# Side-chain changes in a minibinder against a helix-turn-helix domain protein

The target is a helix-turn-helix domain protein.

Target sequence: MTINLRELIEQRGLKTQEVAEILFPGNKFPRVSLQRILNGKALLNSEQVSRLAAWLGVSFDNLYKGGWSSEFKGETCILTNGNYRAELSVETGETKLFHLGSLFHEIVLHAPAIPLNKYIELLNTIIKNHQANESRN

Starting binder sequence: AVAELRRVLLRNPGATEKEIRRIAREQAIKAREEVAREPGGDPDLVSLDMWERFFVALARVMLRRIRRARQ

All structures and binding outcomes described here are computed predictions, not experimental measurements.

(1) The first round changes the starting binder from E to P at position 38, in a loop, and from L to N at position 58, in helix 3. The pair is predicted to be very harmful. Binder E38 originally grazes target N117 and K118, and binder L58 rests on target V90, whereas the variant cannot be placed reliably. A polar amide may suit that valine poorly, or proline may distort the loop. The starting design remains the running best.

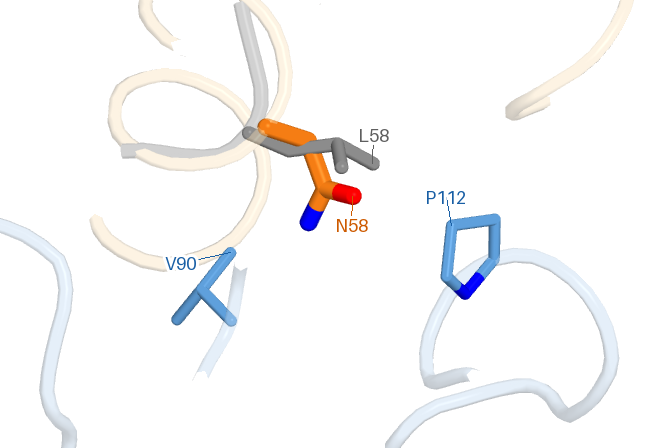
L to N at position 58, laid onto the earlier design's pose, with the old side chain in gray, the new one in orange and target V90 and P112 in blue. The close-ups each come from a single predicted structure, whose polar contacts are dashed; the discussion ignores those that don't recur across predictions.

(2) With A to V at position 57, in helix 3, the design is predicted to bind better. Alanine touches target F72 and V90; valine keeps both and also reaches target E75. Its two extra methyl groups probably fill the space beside these nonpolar residues more completely. This design becomes the running best.

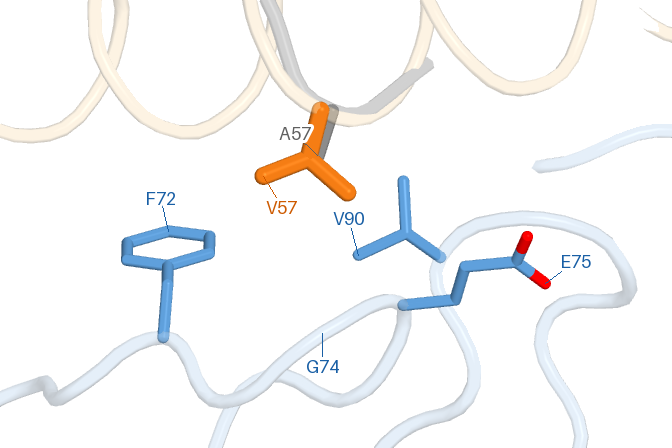
A to V at position 57, with target F72, G74, E75 and V90.

(3) L to Q at loop position 45, together with R to Q at position 53 in helix 3, is predicted to be harmful. Binder L45 lies against target N117, I120 and E121, of which glutamine retains only I120. Binder Q53 still meets target F72 but lacks the arginine's hydrogen bond to target S70, and binder F54 loses touch with F72. Either change could be responsible, and neither is kept.

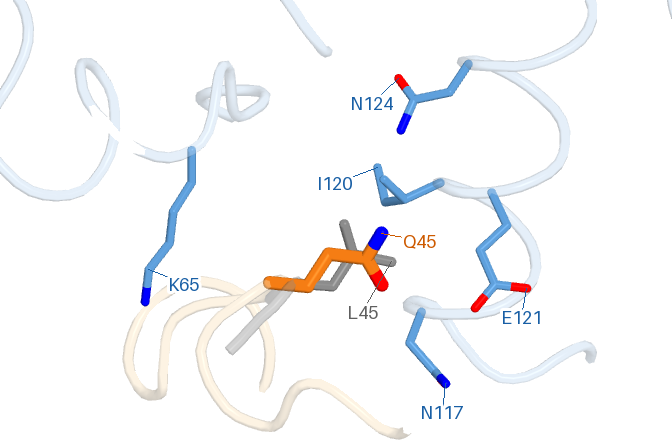
L to Q at position 45, with target N117, I120 and E121.

(4) This round combines two loop changes, E to D at position 38 and L to F at position 45, and the result is predicted to bind far worse. In the running best, binder E38 forms a salt bridge with target K118, and binder L45 sits against the target helix bearing I120. The variant has no dependable pose, so a shortened acid and an oversized ring are only possible explanations. Both changes are dropped.

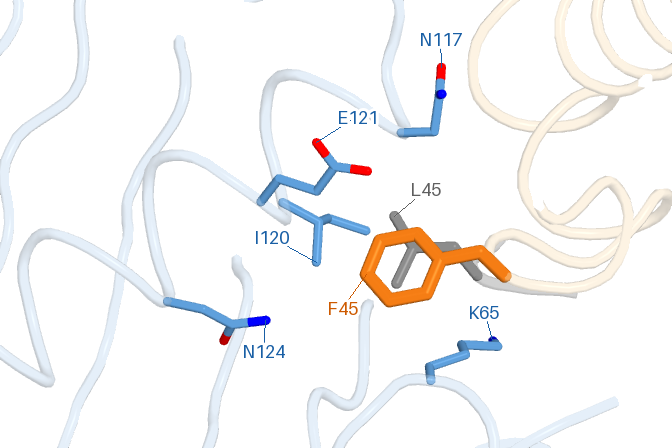
L to F at position 45, with target N117, I120, E121 and N124.

(5) Changing V to W at loop position 46 and V to H at position 61 in helix 3 is predicted to be harmful. Binder V46 touches target L116 and N117; tryptophan keeps L116, reaches target C77 and hydrogen-bonds to target S70. Binder H61 stays against target E91 and replaces valine's packing against target E75 with a hydrogen bond. However, the binder shifts, separating its E38, L45 and M50 from target K118, I120 and L116, respectively. These losses may outweigh the new contacts, and the running best stands.

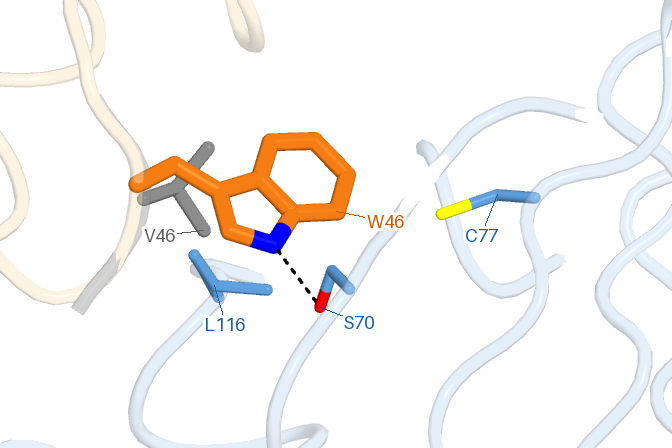
V to W at position 46, with target S70, C77 and L116 and the old binder laid onto the new pose.

(6) A variant with E to D at position 38 and V to S at position 57 is predicted to bind much worse. The shorter acid loses the salt bridge to target K118 and finds no lasting partner. Serine hydrogen-bonds to the backbone of target G74 and still touches target V90, but gives up valine's contacts with target F72 and E75. One new hydrogen bond apparently cannot offset the losses at both sites, and the variant is set aside.

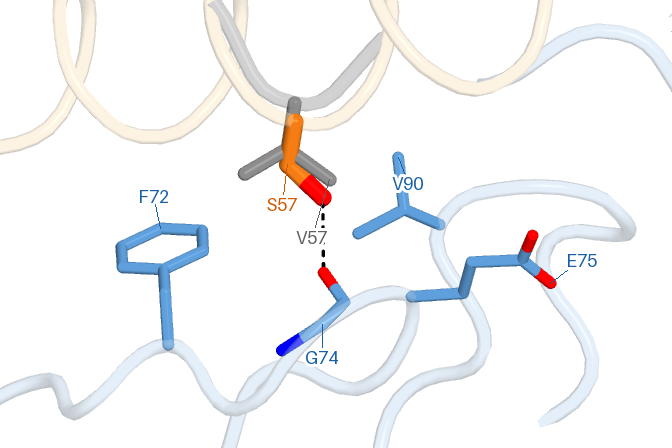
V to S at position 57, with target F72, G74, E75 and V90.

(7) The loop changes D to V at position 44 and V to P at position 46 are together predicted to be harmful. Binder D44 only brushes target K65, whereas valine meets target R12. Proline keeps the contacts of binder V46 with target L116 and N117 and adds target I120. The pose shifts, however: binder L45 leaves target N117 and I120, and binder R65 trades its salt bridge with target E91 for a hydrogen bond to that residue's backbone. An altered loop shape may be the cause. Neither change is retained.

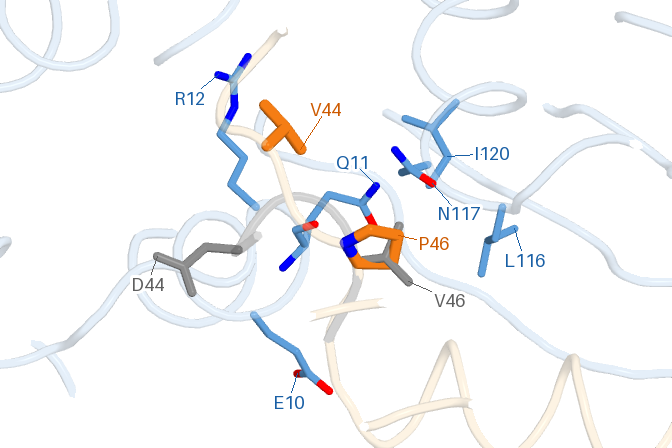
V to P at position 46 and D to V at position 44, with target R12, L116, N117 and I120 and the old binder laid onto the new pose.

(8) Pairing L to E at position 45 with R to Q at position 53 is predicted to be very harmful. Glutamate keeps only a glancing contact with target I120, and binder Q53 again touches target F72 without bonding to target S70. This variant differs from that of round 3 only at position 45, so glutamate appears less suitable there than glutamine, perhaps because target E121 repels it. The running best is unchanged.

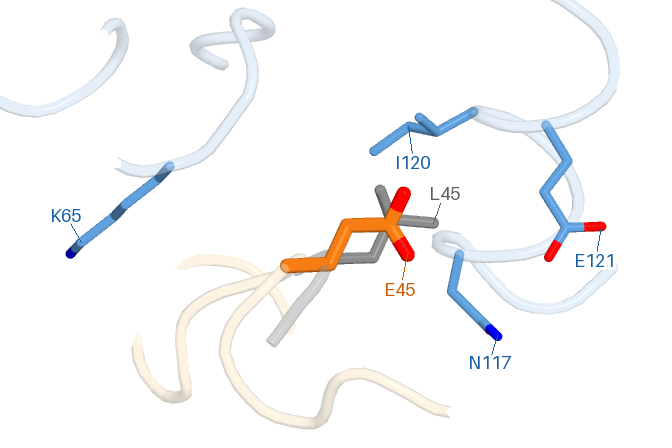
L to E at position 45, with target K65, N117, I120 and E121.

(9) With F to V at position 54 and R to Y at position 65, both in helix 3, the design is predicted to bind far worse. Beforehand, binder F54 lies among target F72, V90 and L116, and binder R65 forms a salt bridge with target E91. Afterwards, no trustworthy pose emerges. Lost hydrophobic bulk, lost charge or both could account for this, and the pair is discarded.

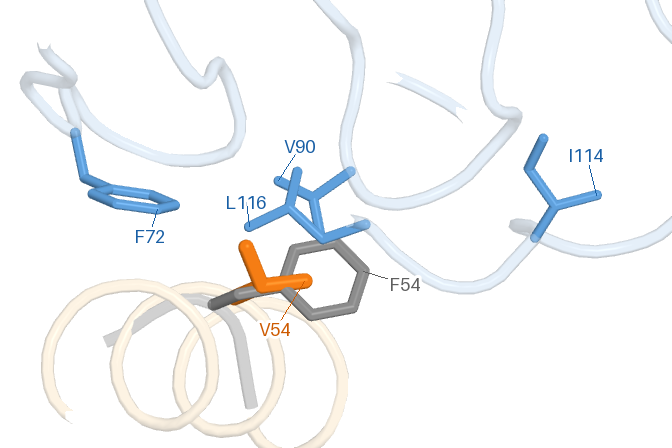
F to V at position 54, laid onto the earlier design's pose, with target F72, V90, I114 and L116.

(10) On its own, W to L at position 51, in helix 3, is predicted to be very harmful. Tryptophan spans target P115, L116 and N117, while leucine reaches only L116, and binder F54 also parts from target F72. Coverage of this three-residue stretch seems to matter more than gains elsewhere, which include a salt bridge from binder D42 to target K65. The change is not kept.

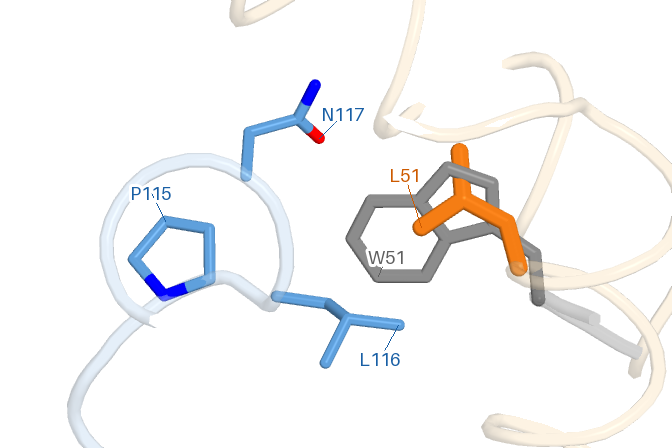
W to L at position 51, with target P115, L116 and N117.

(11) This round changes V to F at both positions 57 and 61, and the variant is predicted to bind worse. Binder F57 meets the same target residues as valine (F72, E75 and V90), while binder F61 loses target E91 and hardly reaches E75. The binder moves toward target Y64, K65 and G66, and its E38, M50 and W51 lose target K118, L116 and P115, respectively. The rings may be too bulky for helix 3 to sit as before. Both valines stay.

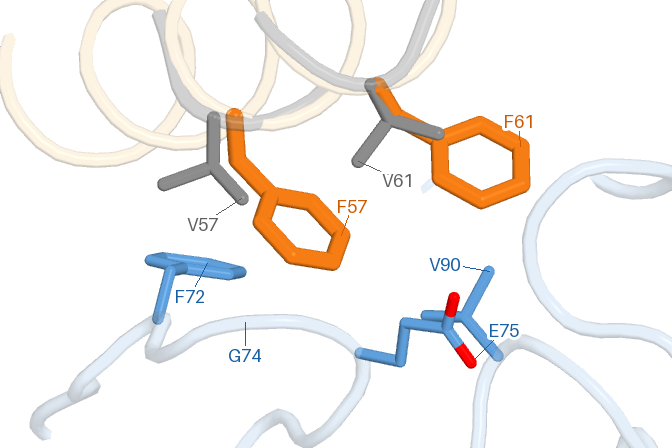
V to F at positions 57 and 61, with target F72, G74, E75 and V90 and the old binder laid onto the new pose.

(12) The single change R to H at position 53 is predicted to be harmful. Like glutamine earlier, histidine preserves the contact with target F72 but not the hydrogen bond to target S70. A new bond from binder R65 to the backbone of target E91 does not compensate. Arginine's reach or charge probably suits this site better, and it is retained.

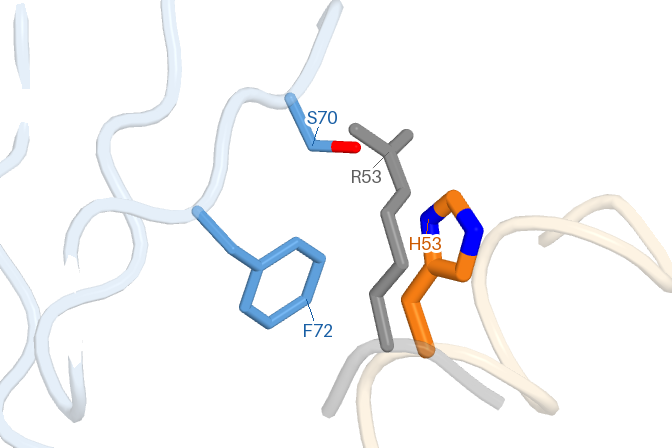
R to H at position 53, with target S70 and F72.

(13) V to L at position 46 and S to H at position 47 give a design that is predicted to bind much worse. In the running best, binder V46 nestles against target L116 and N117, and its loop neighbor S47 has no lasting target contact. The variant cannot be positioned with confidence, so contacts offer no explanation, although two larger side chains might crowd the loop. Neither is carried forward.

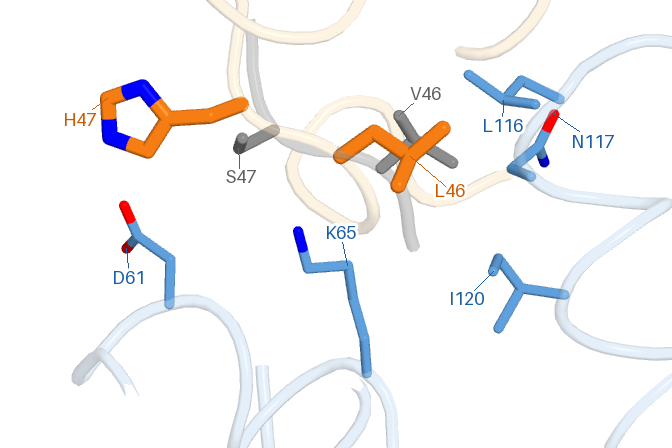
V to L at position 46 and S to H at position 47, with target K65, L116, N117 and I120.

(14) Changing W to F at position 51 is predicted to be very harmful. Like leucine, phenylalanine holds target L116 but loses target P115 and N117. Binder L45 also leaves target N117, and binder F54 leaves target F72. An aromatic ring alone thus appears insufficient if it does not engage the whole stretch. The running best stands.

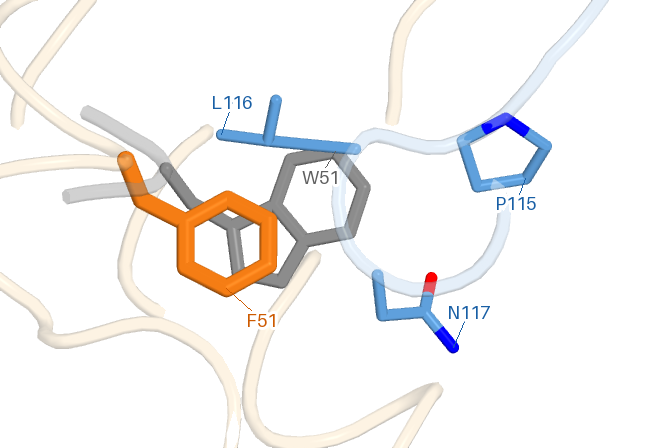
W to F at position 51, with target P115, L116 and N117.

(15) F to W at position 54, combined with R to H at position 65, is predicted to be helpful. Tryptophan keeps phenylalanine's contacts with target F72, V90 and L116 and extends to target I114 and P115. Histidine remains against target E91, with a hydrogen bond in place of the salt bridge. Fuller coverage of the hydrophobic patch is a plausible reason, although neither change is tested alone. Both enter the running best.

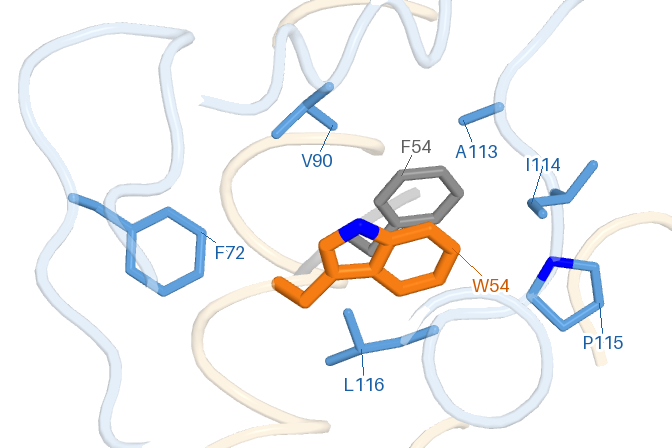
F to W at position 54, with target F72, V90, I114, P115 and L116.

(16) With W to E at position 51 alone, the design is predicted to bind worse. The binder adopts a different pose, in which glutamate lies against target Y64 and hydrogen-bonds to it, instead of covering target P115, L116 and N117. This suggests that contacts at position 51 help set the binder's orientation. The running best is unchanged.

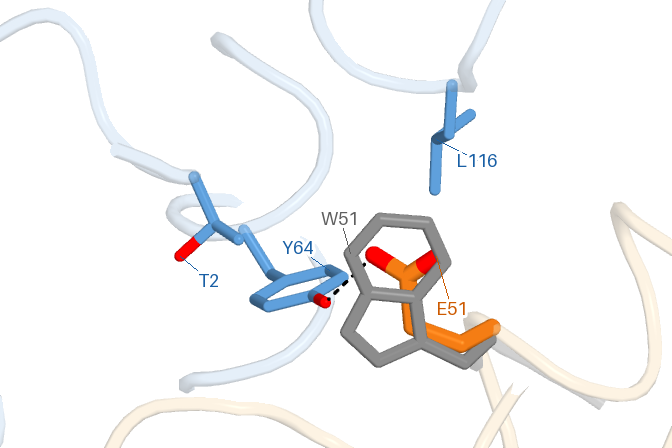
W to E at position 51, with target T2, Y64 and L116 and the old binder laid onto the new pose.

(17) Combining D to N at position 44 with W to E at position 51 is predicted to be very harmful. Binder D44 has no persistent target partner in the running best, while binder W51 covers target P115 to N117; the variant yields no reliable pose. Comparison with round 16 suggests that asparagine adds to the damage, for reasons the contacts do not reveal. The variant is dropped.

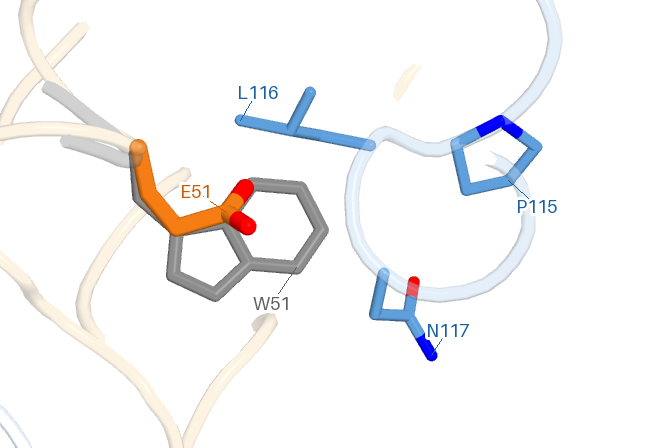
W to E at position 51, laid onto the earlier design's pose, with target P115, L116 and N117.

(18) Combining S to T at position 47 with W to E at position 51 is predicted to be helpful. Glutamate now rests against target P115 and L116, as tryptophan does, and hydrogen-bonds to the backbone of target L116 and N117. These two residues begin a helix, where free backbone NH groups suit a carboxylate. Binder V2 gains target A113 and I114, and binder A31 gains target P115, while binder M50 and R53 lose target S70. Only threonine distinguishes this variant from that of round 16, yet neither it nor serine steadily touches the target. The contacts leave its effect unexplained, though it may shape the loop before helix 3. Both changes are kept.

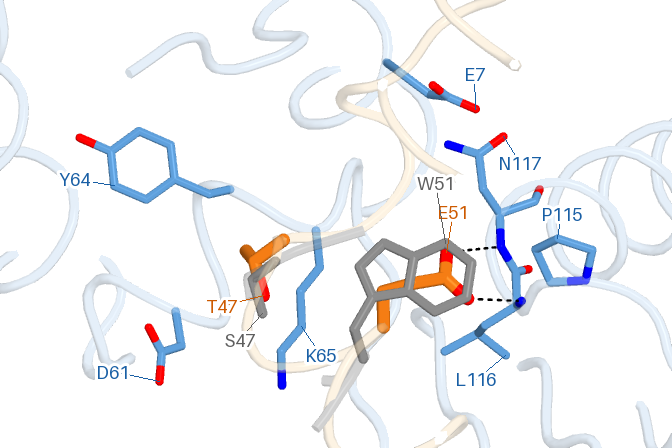
W to E at position 51 and S to T at position 47, with target Y64, K65, P115, L116 and N117.

The design from round 18 is the best overall and is predicted to bind far better than the starting binder. It carries S to T at position 47, W to E at position 51, F to W at position 54, A to V at position 57 and R to H at position 65.

Final binder sequence: AVAELRRVLLRNPGATEKEIRRIAREQAIKAREEVAREPGGDPDLVTLDMEERWFVVLARVMLRHIRRARQ

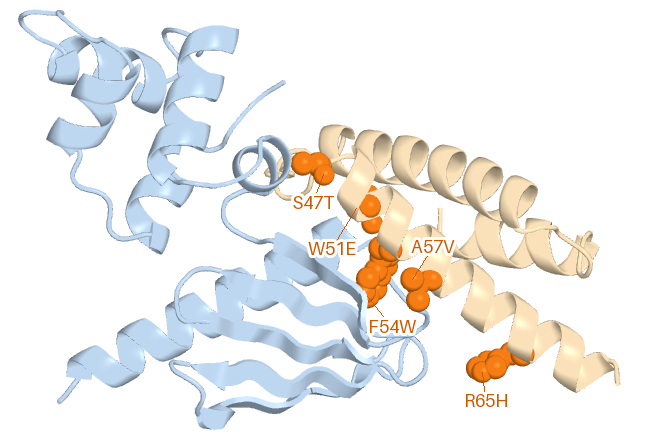
The whole final complex, with the target in pale blue, the binder in pale orange and side chains that differ from the start as orange spheres.

Against this target, the predictions favor an interface carried by helix 3 and the loop before it. Binder position 54 suits a large aromatic residue: the final tryptophan contacts target C77, L88, V90, P115 and L116 and hydrogen-bonds to the backbone of target I114. Position 57 suits a compact hydrophobic residue, valine, against target F72 and V90, with binder R53 and L58 alongside. Position 51 needs to engage target P115, L116 and N117 together, through either tryptophan or glutamate, the latter favored only when accompanied by binder T47. In the loop, binder L45 and V46 provide aliphatic packing around target N117 and I120, and binder E38 pairs with target K118. At the other end, binder V61, R64 and H65 meet the acidic patch of target E75 and E91 through packing, salt bridges and a hydrogen bond.

The predictions disfavor leucine or phenylalanine at binder position 51, histidine at 53 and an acid at 45. On weaker evidence, from paired changes, they also disfavor shortening binder E38, replacing binder D44 or V46, shrinking position 54, placing polar residues at 57 or 58, and adding rings at 45, 57 or 61.